Side-chain swaps in a minibinder against HisF

The target is bacterial HisF, a subunit of imidazole glycerol phosphate synthase, an enzyme of histidine biosynthesis. The site spans several largely hydrophobic beta strands and the neighboring helices and loops, which carry both nonpolar and charged side chains.

Target sequence: MRHPELFSECARRLGRQAVVAAVDVCRRDEGWEVVIEGGQTPTGLDALAWIREASSRGAGEILLTSMDRDGTESGYDRDLLVATRAAVSVPVIASGGAGTVAHLAEAFEAGADGALAASIFHYGTLRIGEVKEALAARGIPVRWGGPGAVMGKGGRRSWA

Starting minibinder, 69 residues: QDERDLILLVEFRLPGGSSTTTVVVVYPPSEDSERRALRMARFLRRLLRNASYFRAYLIRDDDRTEIEV

Structure prediction before any mutation:
């Protein structure tokens, strides 16, 4: 984390839940290591220890990115999510590795409190209605307006 | 009492870029989901402060609401 003292000050002024701590990690022989500068610079810091520290310094939510899985579309790091869920009580957003809607559901099954995906929606490959249907089919509580809802499409490369 | 899922959708384009990038964050139903989504949108806005285009939306059921961040 780049500014630990800033997290504490922000939490006091705006309430603890106003601060998101973004933590990027790479797997190592045992556990995970915090990396910075888009994953280019290892820090030597144990990821779970740093996540606990960020929470204790006032982070209200963790955005947790597996750099090993980022861009692979092979799924989120389930072991990382399980371990992180066990380490802190603040919400955890899974990031890195999404390639299908089923991957989003797997993040929730591993204990994530939210799932971030970027590349799989960029070219109109999936629609928001399809995401909602897949999550409901796996027993994750969702509500929707009806079958086949389309959230956005066309010549744009966005999901709006 | 919120038994509805919430989706944060963010569209952005970096300076000099010709295509729009889309990020989706899915929140399972909870009383805190909207507050968490707004917090994440503000975080992403700050992270992407140099974007030439940034729009954020909250999506519930079939309703889409643009949010200002």

All structures and outcomes here are computed rather than measured, so read every effect on binding as a prediction. Each variant is made from the template, the best design so far, and compared with it. Swaps are always in the binder, and residues of HisF are marked as the target's.

1. With I7->E, E11->D and V24->P, the binder is predicted to bind much more weakly. In the template, V24 on strand 2 makes a backbone hydrogen bond with target A117 and rests against target F121, I7 touches target I128, and E11 has no steady partner. The variant cannot be placed reliably. Proline lacks an amide hydrogen and may break the strand pairing, while E7 puts charge at a nonpolar contact.

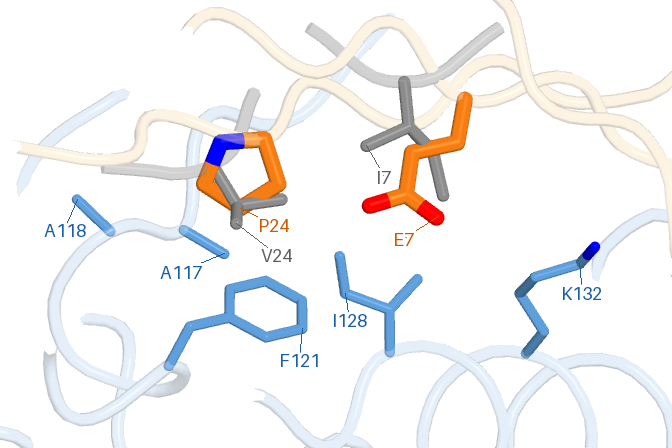
V24->P and I7->E near target A117, F121 and I128, with old side chains gray, new ones orange and target residues blue. Each close-up shows one of several predicted models, with close polar atoms joined by dashes; only those that persist from model to model count as bonds in the text.

2. Y27->K alone makes the modelled interaction much weaker. Y27, on strand 2, lies against target I93, and with lysine no dependable binding position emerges. A flexible, charged side chain is probably a poor substitute for a ring over this hydrophobic residue.

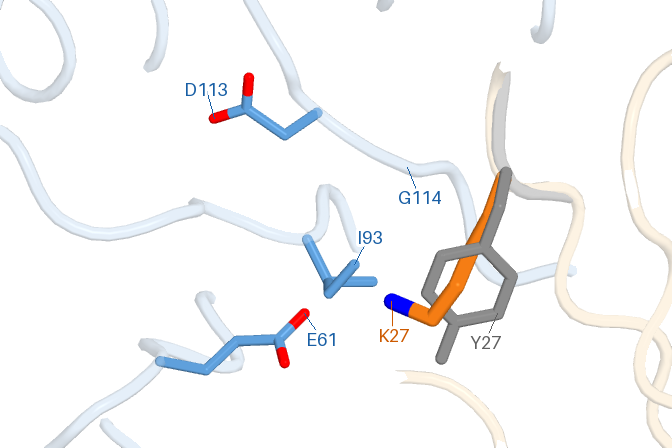
Y27->K near target I93 and D113, with the variant laid onto the template's pose.

3. R4->Q, D5->Q and R36->H together are expected to reduce affinity sharply. Loop residues R4 and D5 touch target R143 and V142, respectively. R36, on the helix, meets target P91, forms a salt bridge with target E61 and hydrogen-bonds to the target D113 backbone. Histidine may be too short to do the same, but the variant's placement is uncertain and no swap is isolated.

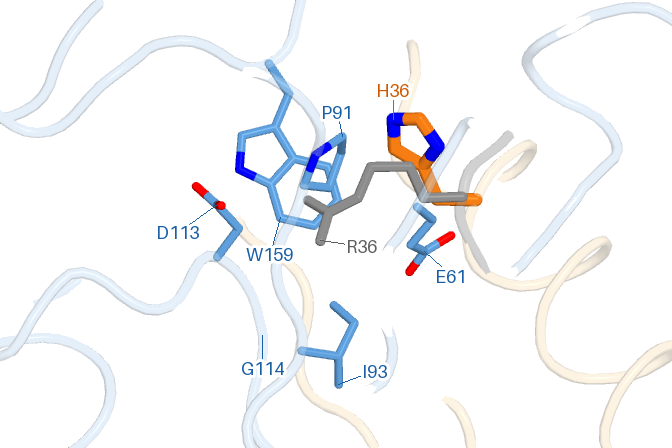
R36->H beside target E61, P91 and D113.

4. The variant with P28->R and R36->I is predicted to bind more tightly and becomes the template. Where P28 touched only target F108, R28 also reaches target D113 and hydrogen-bonds to the target backbone at A112 and D113. I36 keeps only the contact with target P91, and the binder shifts. Hydrogen-bond donors that proline lacks may outweigh the lost salt bridge, though either swap could contribute.

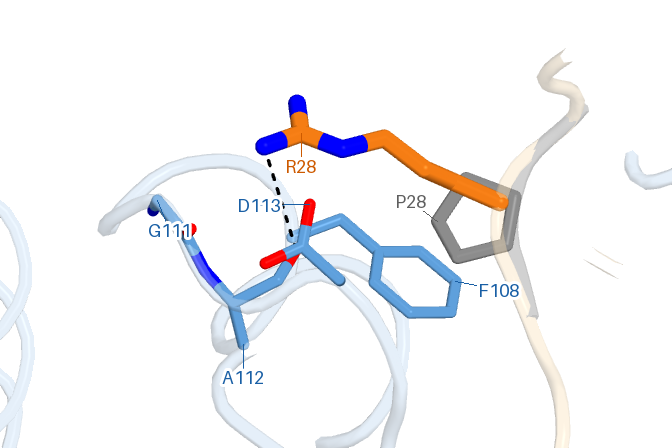
P28->R near target F108, A112 and D113, with the old binder laid onto the new pose.

5. V23->I leaves predicted affinity about the same, so the template stays. Both residues sit on strand 2 against target L116. The binder moves, but the extra carbon finds no new partner.

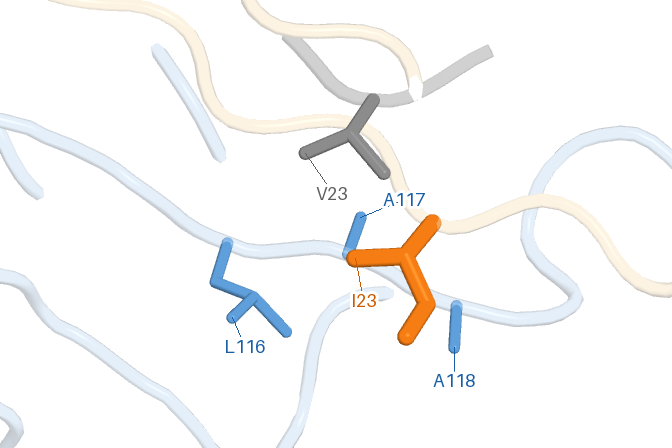
V23->I beside target L116, A117 and A118.

6. After D5->E, F43->M and I59->Y, the modelled interaction gets weaker. As the binder shifts, E5 gains a salt bridge to target K132 and T22 meets target F121. However, helix position 43 trades target A22 for target L63, and position 59 on strand 3 leaves target I128, only grazing target M151. The lost nonpolar packing may be worth more than these gains.

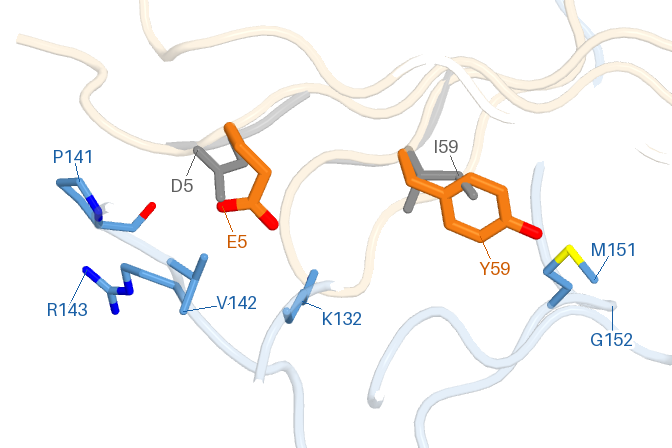
D5->E and I59->Y near target K132, V142 and M151, with the old binder laid onto the new pose.

7. E11->P, L48->V and D62->K produce no clear change in predicted binding and are not kept. None of these positions holds a steady target contact before or after. In the shifted complex, L9 gains target W144 while I59 loses target I128, changes that may cancel.

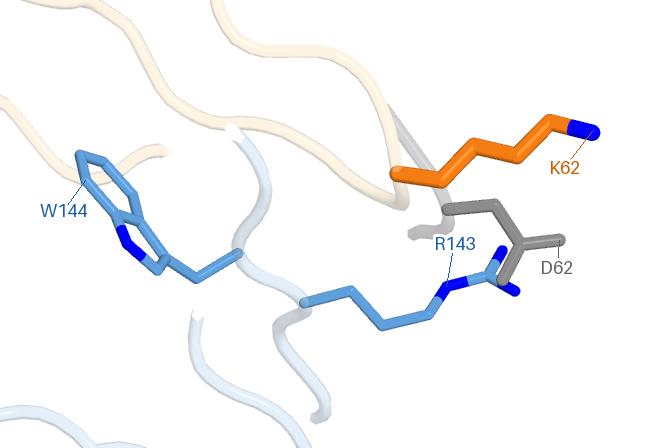
D62->K near target R143 and W144.

8. V25->I, R28->K and D62->L are expected to leave affinity much as it is, and the template stands. I25 still meets target L116. K28 loses the hydrogen bond to target A112 but keeps the backbone pairing with target D113 and adds a salt bridge to it. Loop residue L62 reaches target I128 and W159, so added contacts need not bring a net gain.

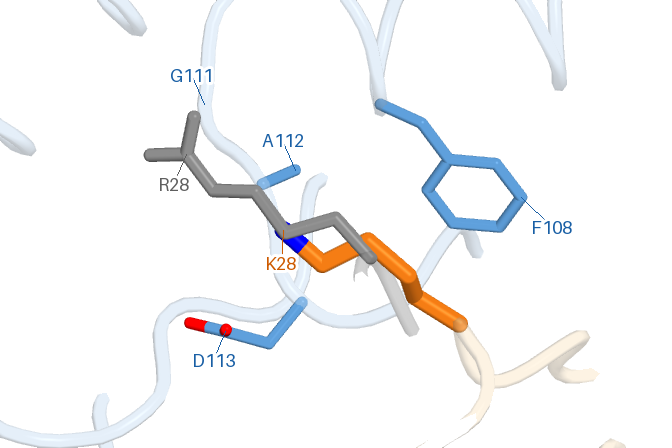
R28->K beside target F108, A112 and D113.

9. With F12->G and V25->A, the binder is predicted to bind more weakly. A25 still touches target L116 but offers less nonpolar surface. Position 12 has no steady target contact, so glycine may act by loosening strand 1. The binder repositions, bringing T22 to target F121 and V24 to target L126, without making up the difference.

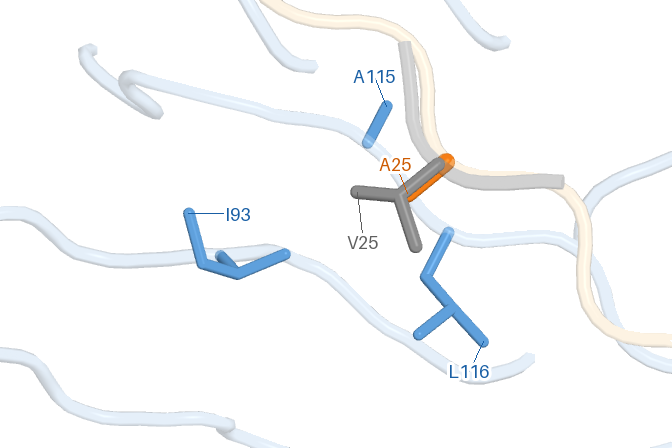
V25->A near target I93, A115 and L116.

10. E11->Q, L14->F and V26->M leave the modelled interaction essentially unchanged and are set aside. M26 keeps valine's contact with target F108 and backbone bond to target A115, and extends to target V131 and L135. I59 loses target I128, perhaps offsetting this. Positions 11 and 14 remain without steady partners.

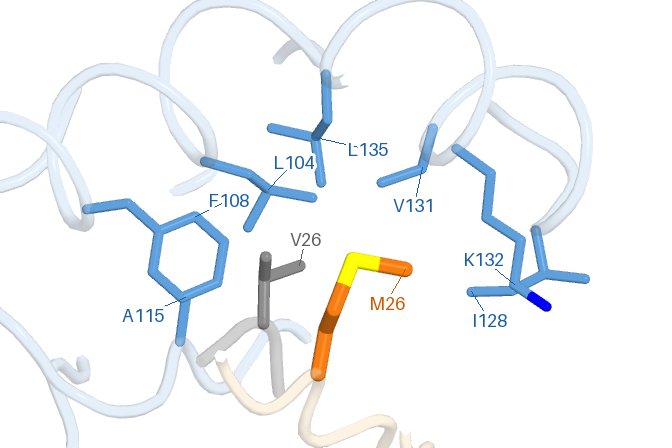
V26->M among target F108, A115, V131 and L135.

11. I36->M is expected to enhance affinity and is carried forward. Methionine retains the contact with target P91 and adds target D113, while nearby R39 settles against target Q17. This single swap earns the credit, probably because a longer, unbranched chain reaches from the helix to the target's loops more easily than isoleucine.

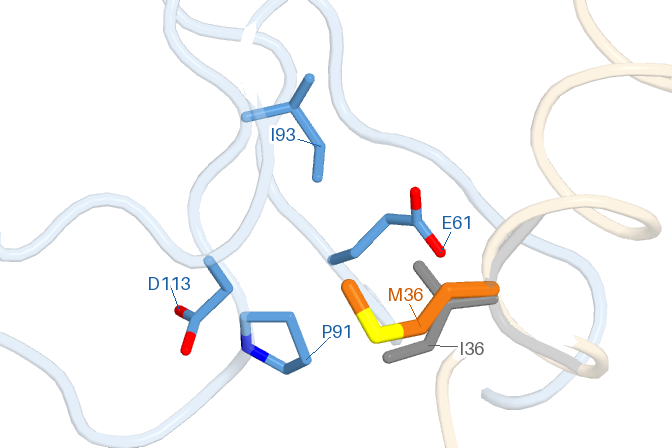
I36->M near target P91 and D113, with the old binder laid onto the new pose.

12. Combining E3->M, Y27->K and M36->I makes the modelled interaction far weaker. The template uses these positions to touch target R143, I93, and P91 with D113, respectively, whereas the variant finds no reliable placement. K27 is the main suspect because it had this effect alone in variant 2, although I36 also undoes the preceding gain.

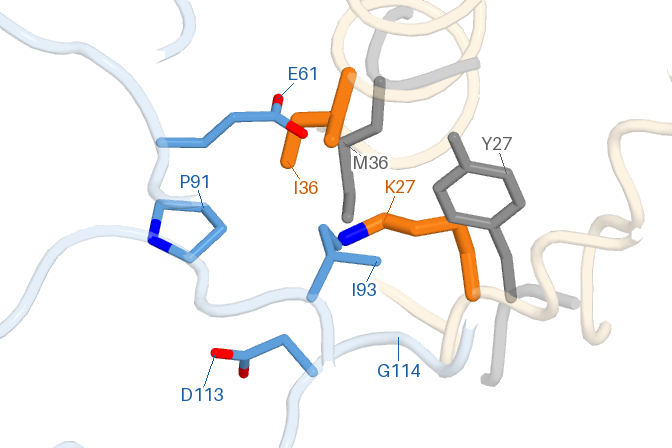
Y27->K and M36->I near target P91, I93 and D113.

13. V23->I, now on the M36 template, again makes little difference to predicted affinity and is not adopted. Contact with target L116 persists, while R39 loses its packing and hydrogen bond with target Q17. That loop contact therefore seems dispensable.

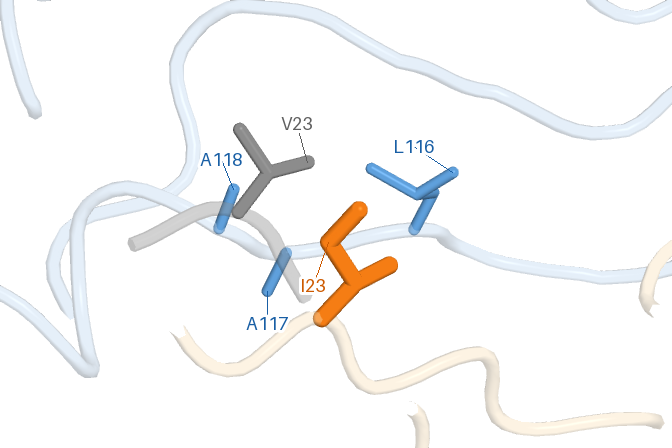
V23->I next to target L116, A117 and A118.

14. The variant carrying V25->L, F43->M and R64->W is predicted to bind much more weakly. L25 stays on target L116, but M43 keeps only target V20, losing target A22. On strand 4, position 64 gives up a hydrogen bond to target Y123 and lies against target G152, K153 and G154. The binder shifts, and D5 loses its salt bridge to target K132. Any swap could be responsible, though M43 also appeared in variant 6.

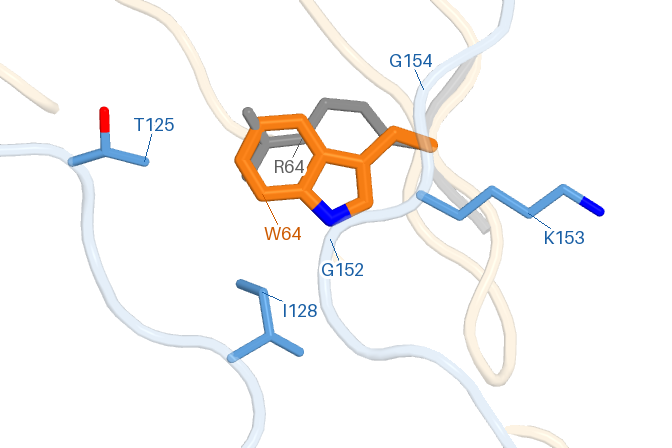
R64->W near target G152, K153 and G154, with the old binder laid onto the new pose.

15. V23->M, F43->D and Y57->H are expected to reduce affinity greatly. In the template, V23 touches target L116, F43 covers target V20 and A22, and Y57 has no steady partner. The new complex is too uncertain to interpret, but burying a charged aspartate in phenylalanine's nonpolar patch would plausibly be costly.

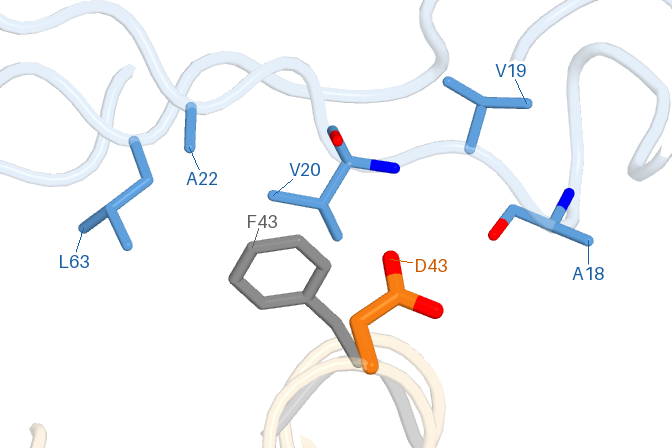
F43->D near target V20, A22 and L63, with the variant laid onto the template's pose.

16. With E3->Q, V23->R and R28->F, the modelled interaction gets much weaker. Q3 only brushes target R143, R23 leaves target L116, and F28 moves to target I93, giving up arginine's hydrogen bonds. V25 replaces V24 as the backbone partner of target A117, while V24 takes over target L116. Strand 2 appears to slip by one residue, perhaps to keep R23 off a hydrophobic surface.

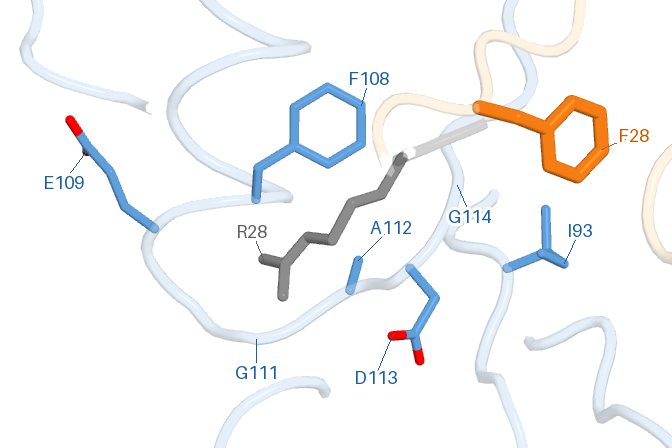
R28->F among target I93, F108, A112 and D113.

17. E3->M, D5->L and V23->I make the modelled interaction stronger, and all three enter the template. L5 trades the salt bridge with target K132 for packing against target V131 and K132. M3 only skims target R143 and its neighbors, I23 stays on target L116, and V26 gains target L104. Since I23 alone changed little, the gain probably comes from the N-terminal loop, where leucine may suit the nonpolar parts of the target helix.

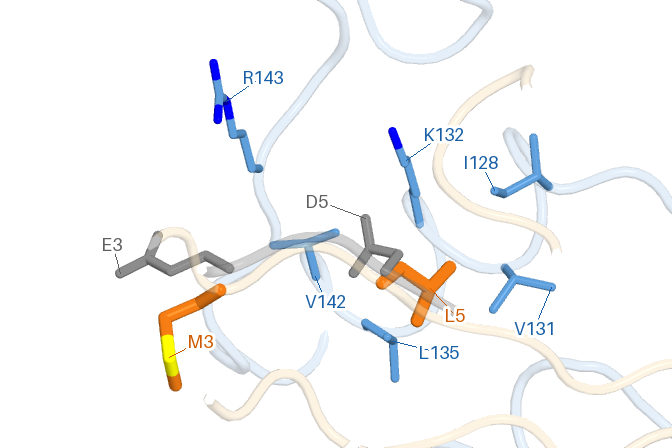
D5->L and E3->M near target V131, K132 and R143.

18. Adding D2->P, R4->S and T21->R is expected to enhance affinity, giving a new template. Unlike D2, P2 rests against target V142 and R143. R4 held a positive charge close to target R143, whereas S4 hydrogen-bonds to it, and D61 gains a salt bridge to the same arginine. Position 21 has no steady contact either way. Relief of repulsion is plausible, though these swaps are not separated.

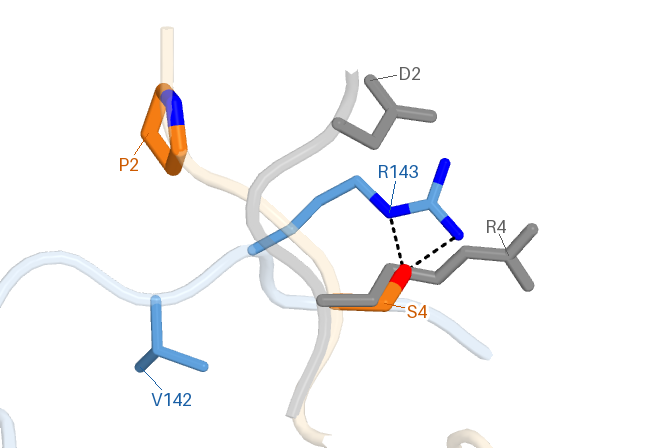
D2->P and R4->S beside target V142 and R143, with the old binder laid onto the new pose.

19. L9->Y and D62->F leave predicted binding about level, so neither is kept. L9 only grazed target Y123, while Y9 hydrogen-bonds to its backbone and packs against target H122 and Y123. F62 gains target I128, G148 and A149, but D61 loses its salt bridge to target R143, which may offset the extra packing.

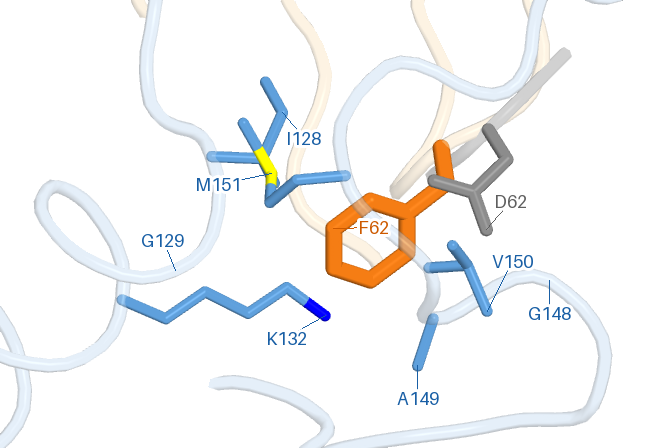
D62->F near target I128, G148 and A149.

The best design is variant 18, predicted to bind much more tightly than the start. It carries D2->P, E3->M, R4->S, D5->L, T21->R, V23->I, P28->R and R36->M.

Final sequence: QPMSLLILLVEFRLPGGSSTRTIVVVYRPSEDSERMALRMARFLRRLLRNASYFRAYLIRDDDRTEIEV

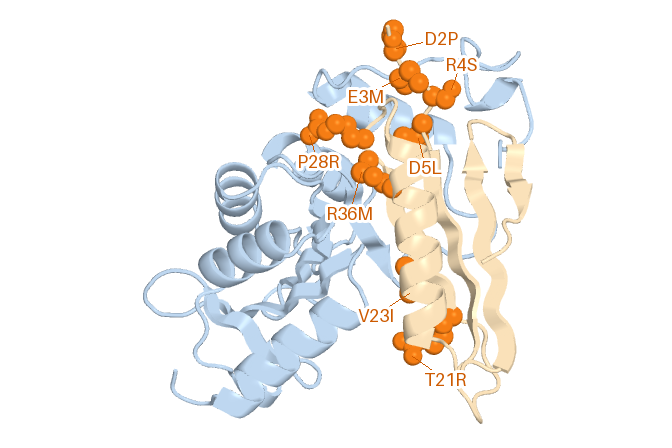
The whole final complex, with the target pale blue, the binder pale orange and side chains that differ from the start as orange spheres.

The predictions favor a binder whose strand 2 pairs with the target backbone, joining T22, V24 and V26 to target S119, A117 and A115. Valine or isoleucine at positions 23 and 25 suits target L116, and tyrosine at 27 suits target I93. Just beyond, arginine or lysine at 28 can both pack against target F108 and hydrogen-bond to the adjoining loop.

On the helix, the models favor methionine over isoleucine at 36 and keeping phenylalanine at 43 against target V20 and A22. Near the N-terminus, they favor a nonpolar residue at 5 and a small polar one at 4 beside target R143, though the evidence for 4, 5 and 43 comes from combined swaps. They argue against lysine at 27 and, less directly, against proline in the paired strand, charge on the hydrophobic patches and positive charge next to target R143. Variants with extra bulk at 9, 26 or 62 add contacts without a clear predicted gain.